# Designing a minibinder for a LytTR domain

This site on a LytTR family DNA-binding domain-containing protein from Lacihabitans mixes hydrophobic side chains, charged groups and an exposed strand edge. A binder must cover the oily surfaces while compensating polar groups for the water they lose.

Target sequence: MKQPKILLETQPEMIRHLRADSNYTILFLTDGKRLISGYSLNVFQKLFDDQEFLRINRSNIVHKTFIAEIKLSKSVDSIRLLNNTEIQIPRRRRVEVLEAFSNY

Starting binder, 94 residues: GLSEKEIKTIKRIKAVIKNKSFSDKEKIIYIAVFVIKSPNVLKKSPKLFKKVRKFMKKVFGDKFKEDSPEAIVKKLKSISEEHKKNPKITFDNQ

Co-folded model of the target and the binder:
């Protein structure tokens, strides 16, 4: 599988969050910069260590270090990042998301 | 001397501390990431060490007792690992 060019210039630990946006993937870096890639989230998901990165939904992968809180309720499950960005967890993925953490 | 990588890391850590868009928790996590990748920067730059220690004391208050570069690196590693393993989970139920 081809490696995205962007990863030759940026180490994965510098990426806090990836978001699909139309035909592109936006990479949000720890220094506040944004990078844009033509590769899909699926490509990045296959390249990233699943102990470091977690696919939340169709549009979002997050670096586990930057999760501030996982919020569960009867109606909506979500992840809040350290910068207060909120990402919905689809109900069908609740168990898989929780199983990514050590208090299983 | 400082290598080019180390100089860049020092600049990044200083920028994180000054960034008004980041919460104090976010700043600690970013600093931990940079320091773990370049652990000698705190030992090699006394000015950076003092700035990071002052910031961590602000965040953790009187509980923060670490007073050497090595102790701060160890503390930051511990914070990063614990946070990654056990994020806060909130249940909205009775």
């Amino acid at each position: 599988m081809k490696q995205p060019k962007i990863l030759l210039e940026t180490q994965p630990e510098m990426i806090r969050h990836l978001r699909a946006d139309s035909n592109y993937t936006i990479l949000f870096l720890t220094d506040g910069k944004r990078l844009i890639s033509g590769y899909s989230l699926n490509v990045f998901q296959k390249l990233f260590d699943d102990q470091e990165f977690l696919r939340i939904n169709r549009s979002n992968i997050v670096h586990k270090t930057f999760i501030a809180e996982i919020k569960l309720s009867k109606s909506v499950d979500s992840i809040r990042l350290l910068n207060n960005t909120e990402i919905q967890i689809p109900r069908r993925r609740r168990v898989e998301v929780l199983e990514a953490f050590s208090n299983y | 001397g400082l290598s080019e990588k180390e100089i860049k890391t020092i600049k990044r850590i200083k920028a994180v501390i000054k960034n008004k868009s980041f919460s104090d928790k976010e700043k600690i996590i970013y600093i931990a990431v940079f320091v773990i990748k370049s652990p000698n920067v705190l030992k090699k730059s006394p000015k950076l060490f003092k700035k990071v220690r002052k910031f961590m004391k602000k965040v953790f208050g009187d509980k923060f007792k670490e007073d050497s570069p090595e102790a701060i690196v160890k503390k930051l590693k511990s914070i990063s690992e614990e946070h990654k393993k056990n994020p806060k989970i909130t249940f909205d139920n009775q």

All structures and changes in binding here are computed, not measured. Each round edits the incumbent, the best design so far, and only improvements carry forward. Residues belong to the binder unless marked as the target's.

## Helix 2, helix 5 and the adjoining loop

Round 1. How does E26Y + Y30I + F34D compare with the incumbent in affinity?

Prediction: It falls short. In the incumbent, Glu26 rests on target Leu82, Tyr30 hydrogen-bonds to target Arg16, and Phe34 covers target Met14. The variant cannot be placed reliably, so its contacts are unknown.

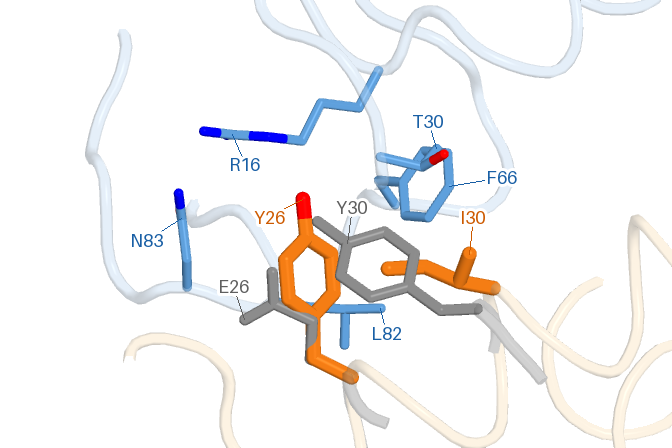
E26Y + Y30I near target Arg16 and Leu82, with old side chains gray, new ones orange and target residues blue. These views use one predicted model apiece and draw its polar contacts as dashes; some don't hold up in repeat predictions, and the text doesn't count them.

Round 2. Which direction does binding move with K25N + Y30F + K84V?

Prediction: Downward. Phenylalanine lacks Tyr30's hydroxyl, and valine cannot reproduce Lys84's salt bridge to target Glu52. Either might matter, but the new pose is uncertain.

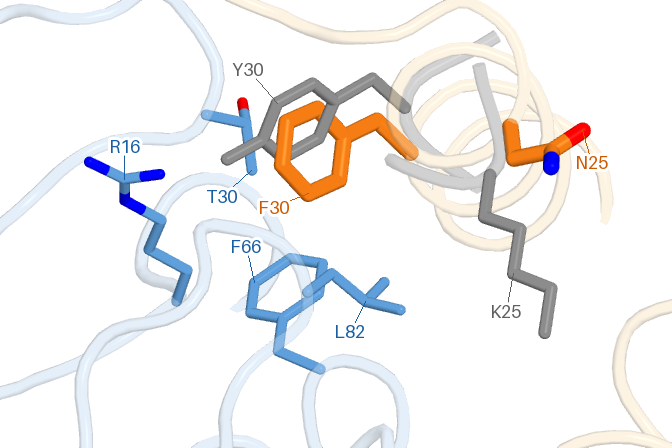
K25N + Y30F near target Arg16, Phe66 and Leu82.

Round 3. Should Y30V + H83K + K84S keep, gain or lose binding?

Prediction: Likely to lose it. Besides replacing Tyr30 and Lys84, this removes His83, which hydrogen-bonds to the backbone of target Thr65 and Ile67. No dependable structure identifies the cause.

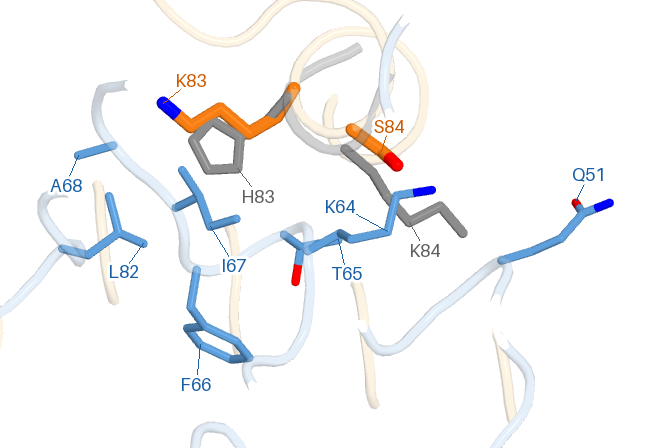
H83K + K84S near target Lys64, Thr65 and Ile67.

Round 4. Does P87L favour or disfavour binding?

Prediction: It disfavours binding. Pro87 sits in a loop against target Phe101. Its rigidity may help this particular design, though leucine's placement is unresolved.

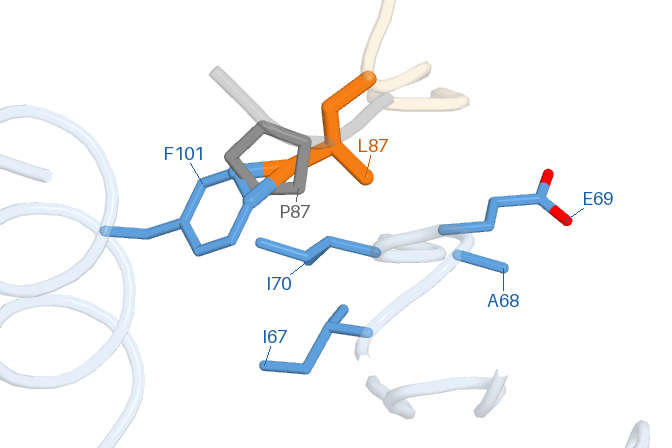
P87L near target Ile70 and Phe101.

Round 5. Consider Y30H + F34H + N86Q. Does it raise, lower or preserve binding?

Prediction: Lowers it. Asn86 only grazes the target, whereas Tyr30 and Phe34 cover target Phe66 and Met14. The more polar histidines may suit those surfaces less, but no reliable pose confirms this.

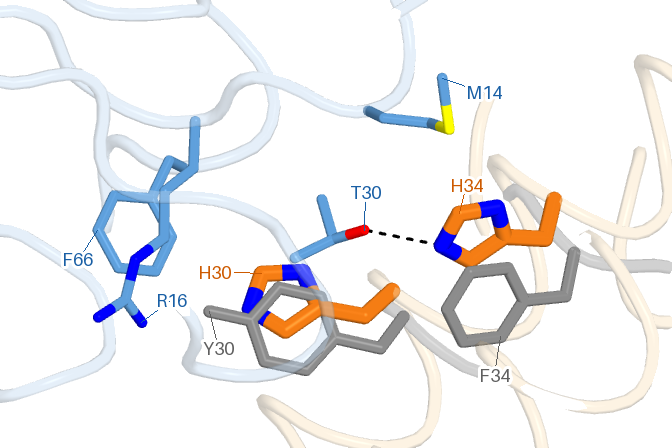
Y30H + F34H near target Met14 and Phe66.

Round 6. How does E26L + F34Y + S80F compare with the incumbent?

Prediction: It does worse. Glu26 loses its charge beside target Leu82, Phe34 gains a hydroxyl, and Ser80, which brushes target Thr65, becomes bulky. The resulting contacts are unclear.

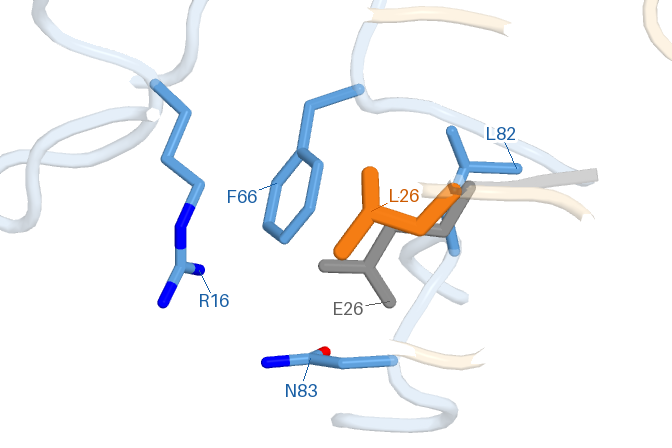
E26L near target Arg16 and Leu82.

Round 7. Which way does E26F + F34I move binding?

Prediction: Downward. Hydrophobic replacements seem reasonable beside target Leu82 and Met14, yet no convincing arrangement emerges. The old contacts do not explain the loss.

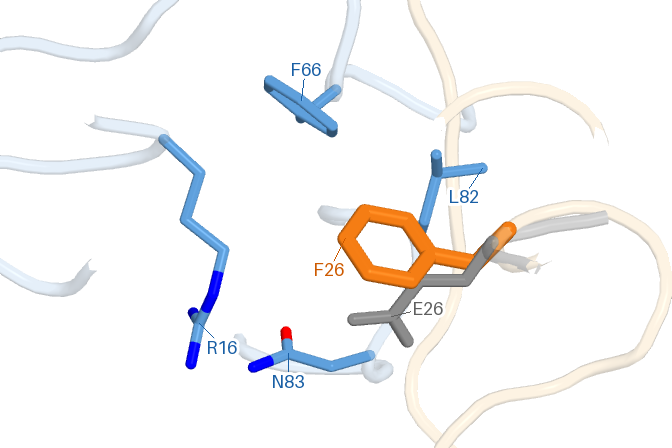
E26F overlaid on the earlier pose, near target Arg16 and Leu82.

Round 8. Is E26D + F34Y + K88F expected to keep, gain or lose binding?

Prediction: A loss is likely. Alongside the helix 2 edits, it removes Lys88's positive charge beside target Glu69. That may cost an attraction, although the variant's geometry is doubtful.

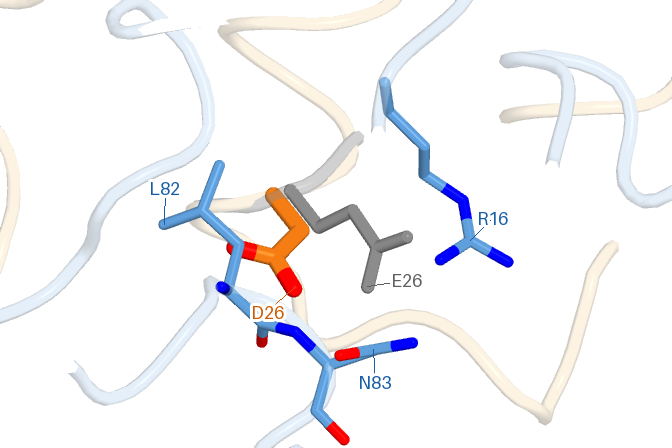
E26D overlaid on the earlier pose, near target Arg16 and Asn83.

Round 9. Is binding favoured or disfavoured by K85E + N86M + K88E?

Prediction: Disfavoured. Lys85 and Lys88 bond backbone to backbone with target Ser102 and Ile70, as glutamates also could. Repulsion from target Glu69 is plausible, but without a trustworthy pose it remains a guess.

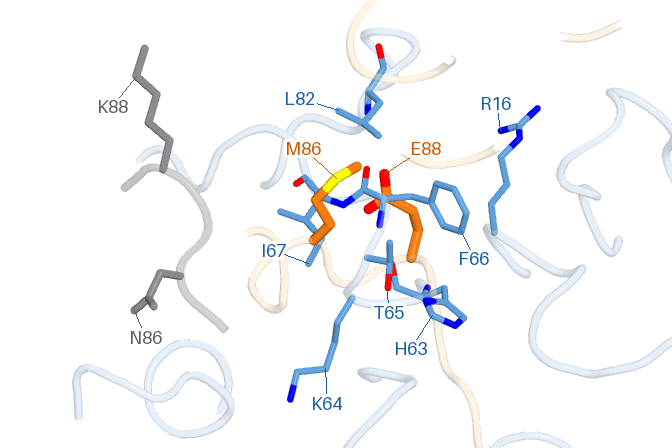
N86M + K88E overlaid on the earlier pose, with target Lys64, Thr65 and Phe66.

## The strand, helices and loops together

Round 10. Does Y30Q + F91M raise, lower or preserve binding?

Prediction: Raises it, and both edits carry forward. Gln30 trades tyrosine's contacts with target Arg16, Thr30 and Phe66 for target Leu82. In the strand, Met91 keeps phenylalanine's contact with target Leu72. Elsewhere, Arg12 gains a hydrogen bond to the backbone of target Asp31, and Phe22 reaches target Leu82 and Asn83, suggesting a benefit from wider rearrangement.

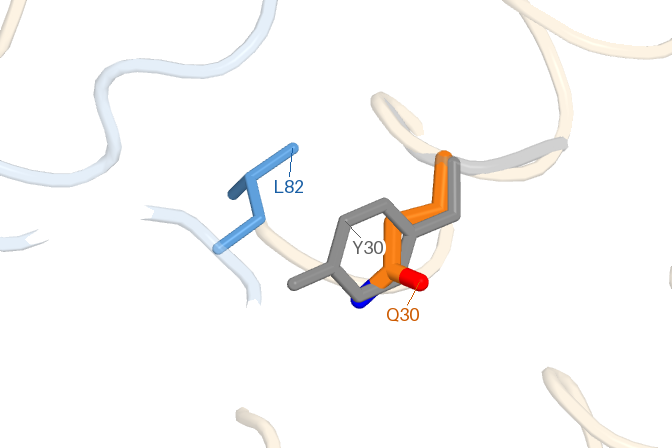
Y30Q near target Leu82, with the old binder overlaid on the new pose.

Round 11. How does R12M + K84L + P87L compare in affinity?

Prediction: It far outperforms the incumbent and replaces it. Met12, in helix 1, gives up arginine's hydrogen bond but reaches target Met14. Leu84 exchanges the salt bridge for packing against target Phe101 and Tyr104, while Leu87 adds target Ile67 and Ala68 to proline's contacts.

Greater hydrophobic burial probably helps, though the pose also shifts. Since P87L alone loses in round 4, its value may depend on its surroundings.

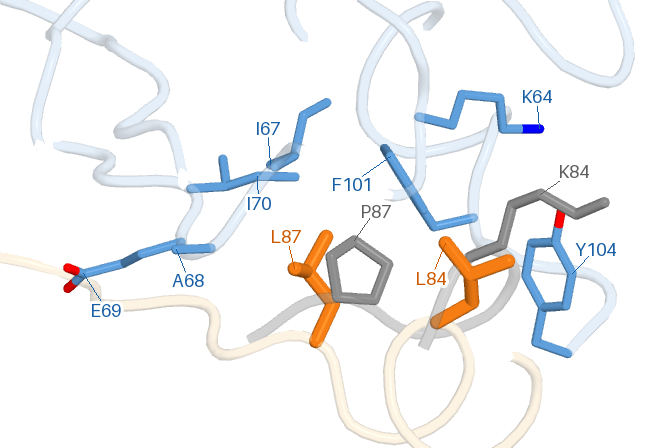
K84L + P87L near target Ile67, Phe101 and Tyr104.

Round 12. Which direction does binding take with S38Y?

Prediction: Upward, so Tyr38 stays. The loop serine scarcely reaches target Glu13, while tyrosine both lies against it and hydrogen-bonds to it. This lone edit earns the credit, probably through its longer reach.

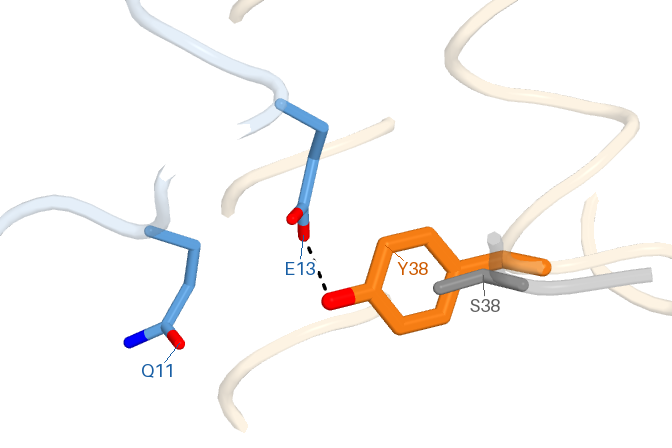
S38Y near target Gln11 and Glu13.

## Helix 1 and the wider interface

Round 13. Should M12L + N19S + D92N keep, gain or lose binding?

Prediction: Likely to lose a great deal. Leu12 drops methionine's contact with target Thr30, and Ser19 loses asparagine's hydrogen bond to the backbone of target Asp31, perhaps because both are shorter. Asn92 retains strand pairing but leaves target Ser73. Glu26 also loses a salt bridge to target Arg16.

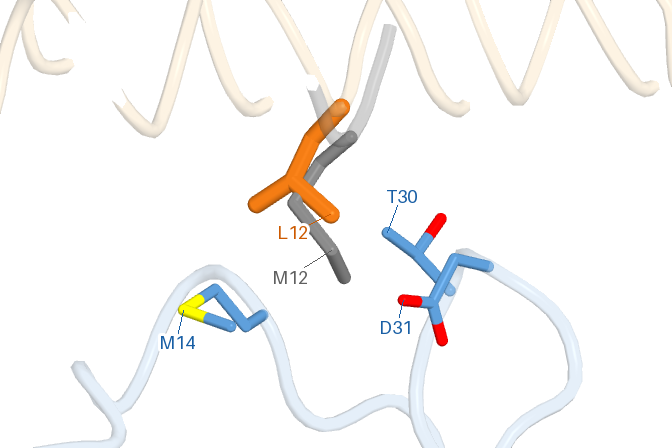
M12L near target Met14, Thr30 and Asp31.

Round 14. Does K25N + S80N favour or disfavour binding?

Prediction: It strongly disfavours binding. Position 80 remains marginal, but Asn25 loses lysine's packing against target Leu82, and Glu26's bridge to target Arg16 disappears again. Lysine's long hydrocarbon stem may help seat helix 2.

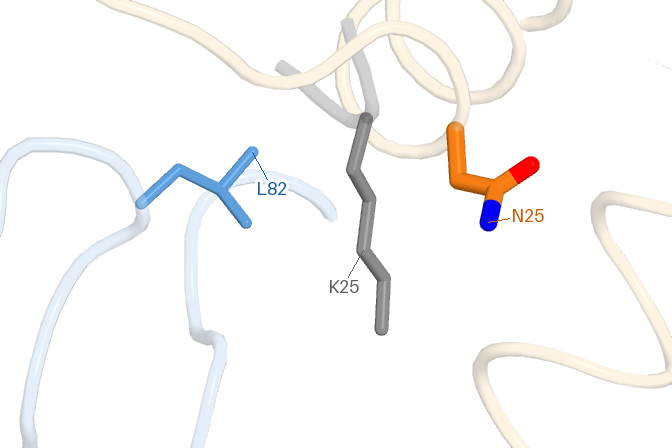
K25N near target Leu82.

Round 15. Consider K5S + I29K + I89D. Does binding rise, fall or hold?

Prediction: It falls sharply. Ile29 covers target Thr65 and Leu82, and Ile89 covers target Leu72. Neither replacement keeps steady contact, plausibly because burying charge against leucine is costly. Ser5 also retains little of lysine's contact with target Gln11.

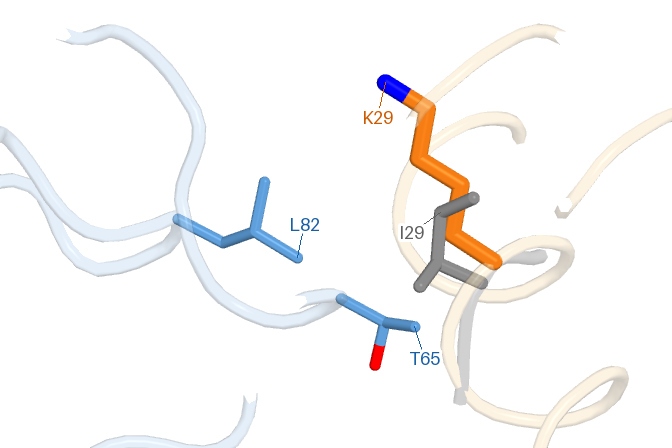
I29K near target Thr65 and Leu82.

Round 16. How does A15S + I29M + Q30A fare against the incumbent?

Prediction: It does better and takes over. Ser15 sits more fully against target Asp31, and Met29 keeps isoleucine's partners. Ala30 gives up the hydrogen bond glutamine now makes to target Arg16, but keeps target Thr30 and adds target Phe66. A small residue may permit a closer fit, although no edit is isolated.

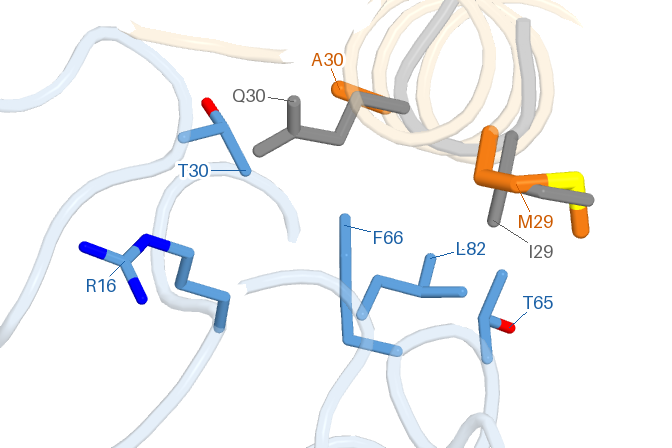
I29M + Q30A near target Thr30, Phe66 and Leu82.

Round 17. Where does K8L + F34W + Y38L move binding?

Prediction: Steeply downward. Leu38 loses tyrosine's hydrogen bonds to target Gln11 and Glu13, consistent with round 12. Position 8 trades a hydrogen bond to the backbone of target Leu8 for contact with target Met14. Trp34 adds a bond to the backbone of target Glu13, apparently too little to compensate.

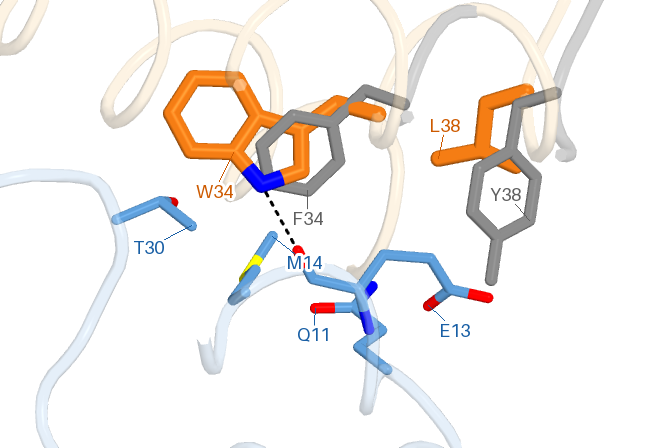
F34W + Y38L near target Gln11, Glu13 and Met14.

Round 18. Is T9S + L84M + L87T expected to keep, gain or lose binding?

Prediction: Likely to lose it. Ser9 and Met84 keep their predecessors' partners, but Thr87 retains only target Phe101, leaving target Ile67, Ala68 and Ile70. Reduced hydrophobic coverage is a plausible cause.

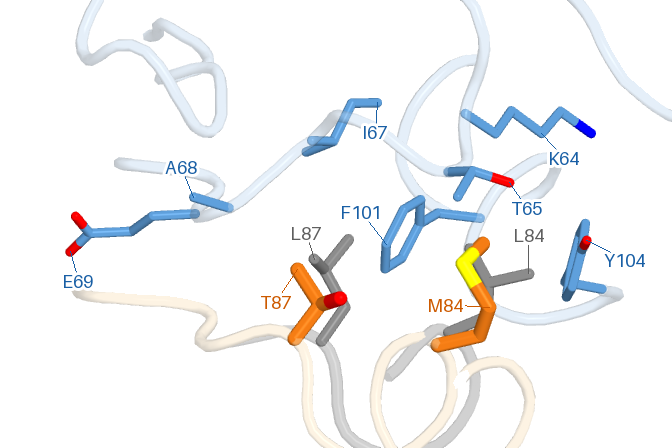
L84M + L87T near target Ile67, Phe101 and Tyr104.

## The whole interface

The best design comes from round 16 and carries R12M + A15S + I29M + Y30A + S38Y + K84L + P87L + F91M. It is predicted to bind far better than the start, with a confidently modelled interface.

Final sequence: GLSEKEIKTIKMIKSVIKNKSFSDKEKIMAIAVFVIKYPNVLKKSPKLFKKVRKFMKKVFGDKFKEDSPEAIVKKLKSISEEHLKNLKITMDNQ

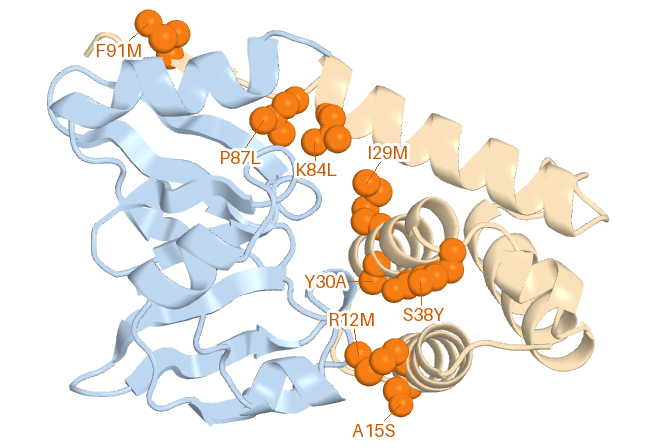
The final complex, with the target pale blue, the binder pale orange and side chains changed from the start as orange spheres.

The predictions favour leucines at binder positions 84 and 87 around target Phe101, a hydrophobic residue at 29 against target Leu82, and hydrophobic residues at 89 and 91 against target Leu72. Binder residues 88, 90 and 92 supply backbone pairing. Long side chains at 12 and 25 and a small one at 30 also appear suitable, though these preferences all come from combined edits.

Among polar contacts, the clearest support is for Tyr38 reaching target Glu13. The best model also keeps Asn19 and His83 bonded to target backbone, and Glu26 paired with target Arg16. The predictions argue against charge at 29 or 89, shortening residues 12, 19 or 25, and replacing Tyr38 with a side chain unable to hydrogen-bond.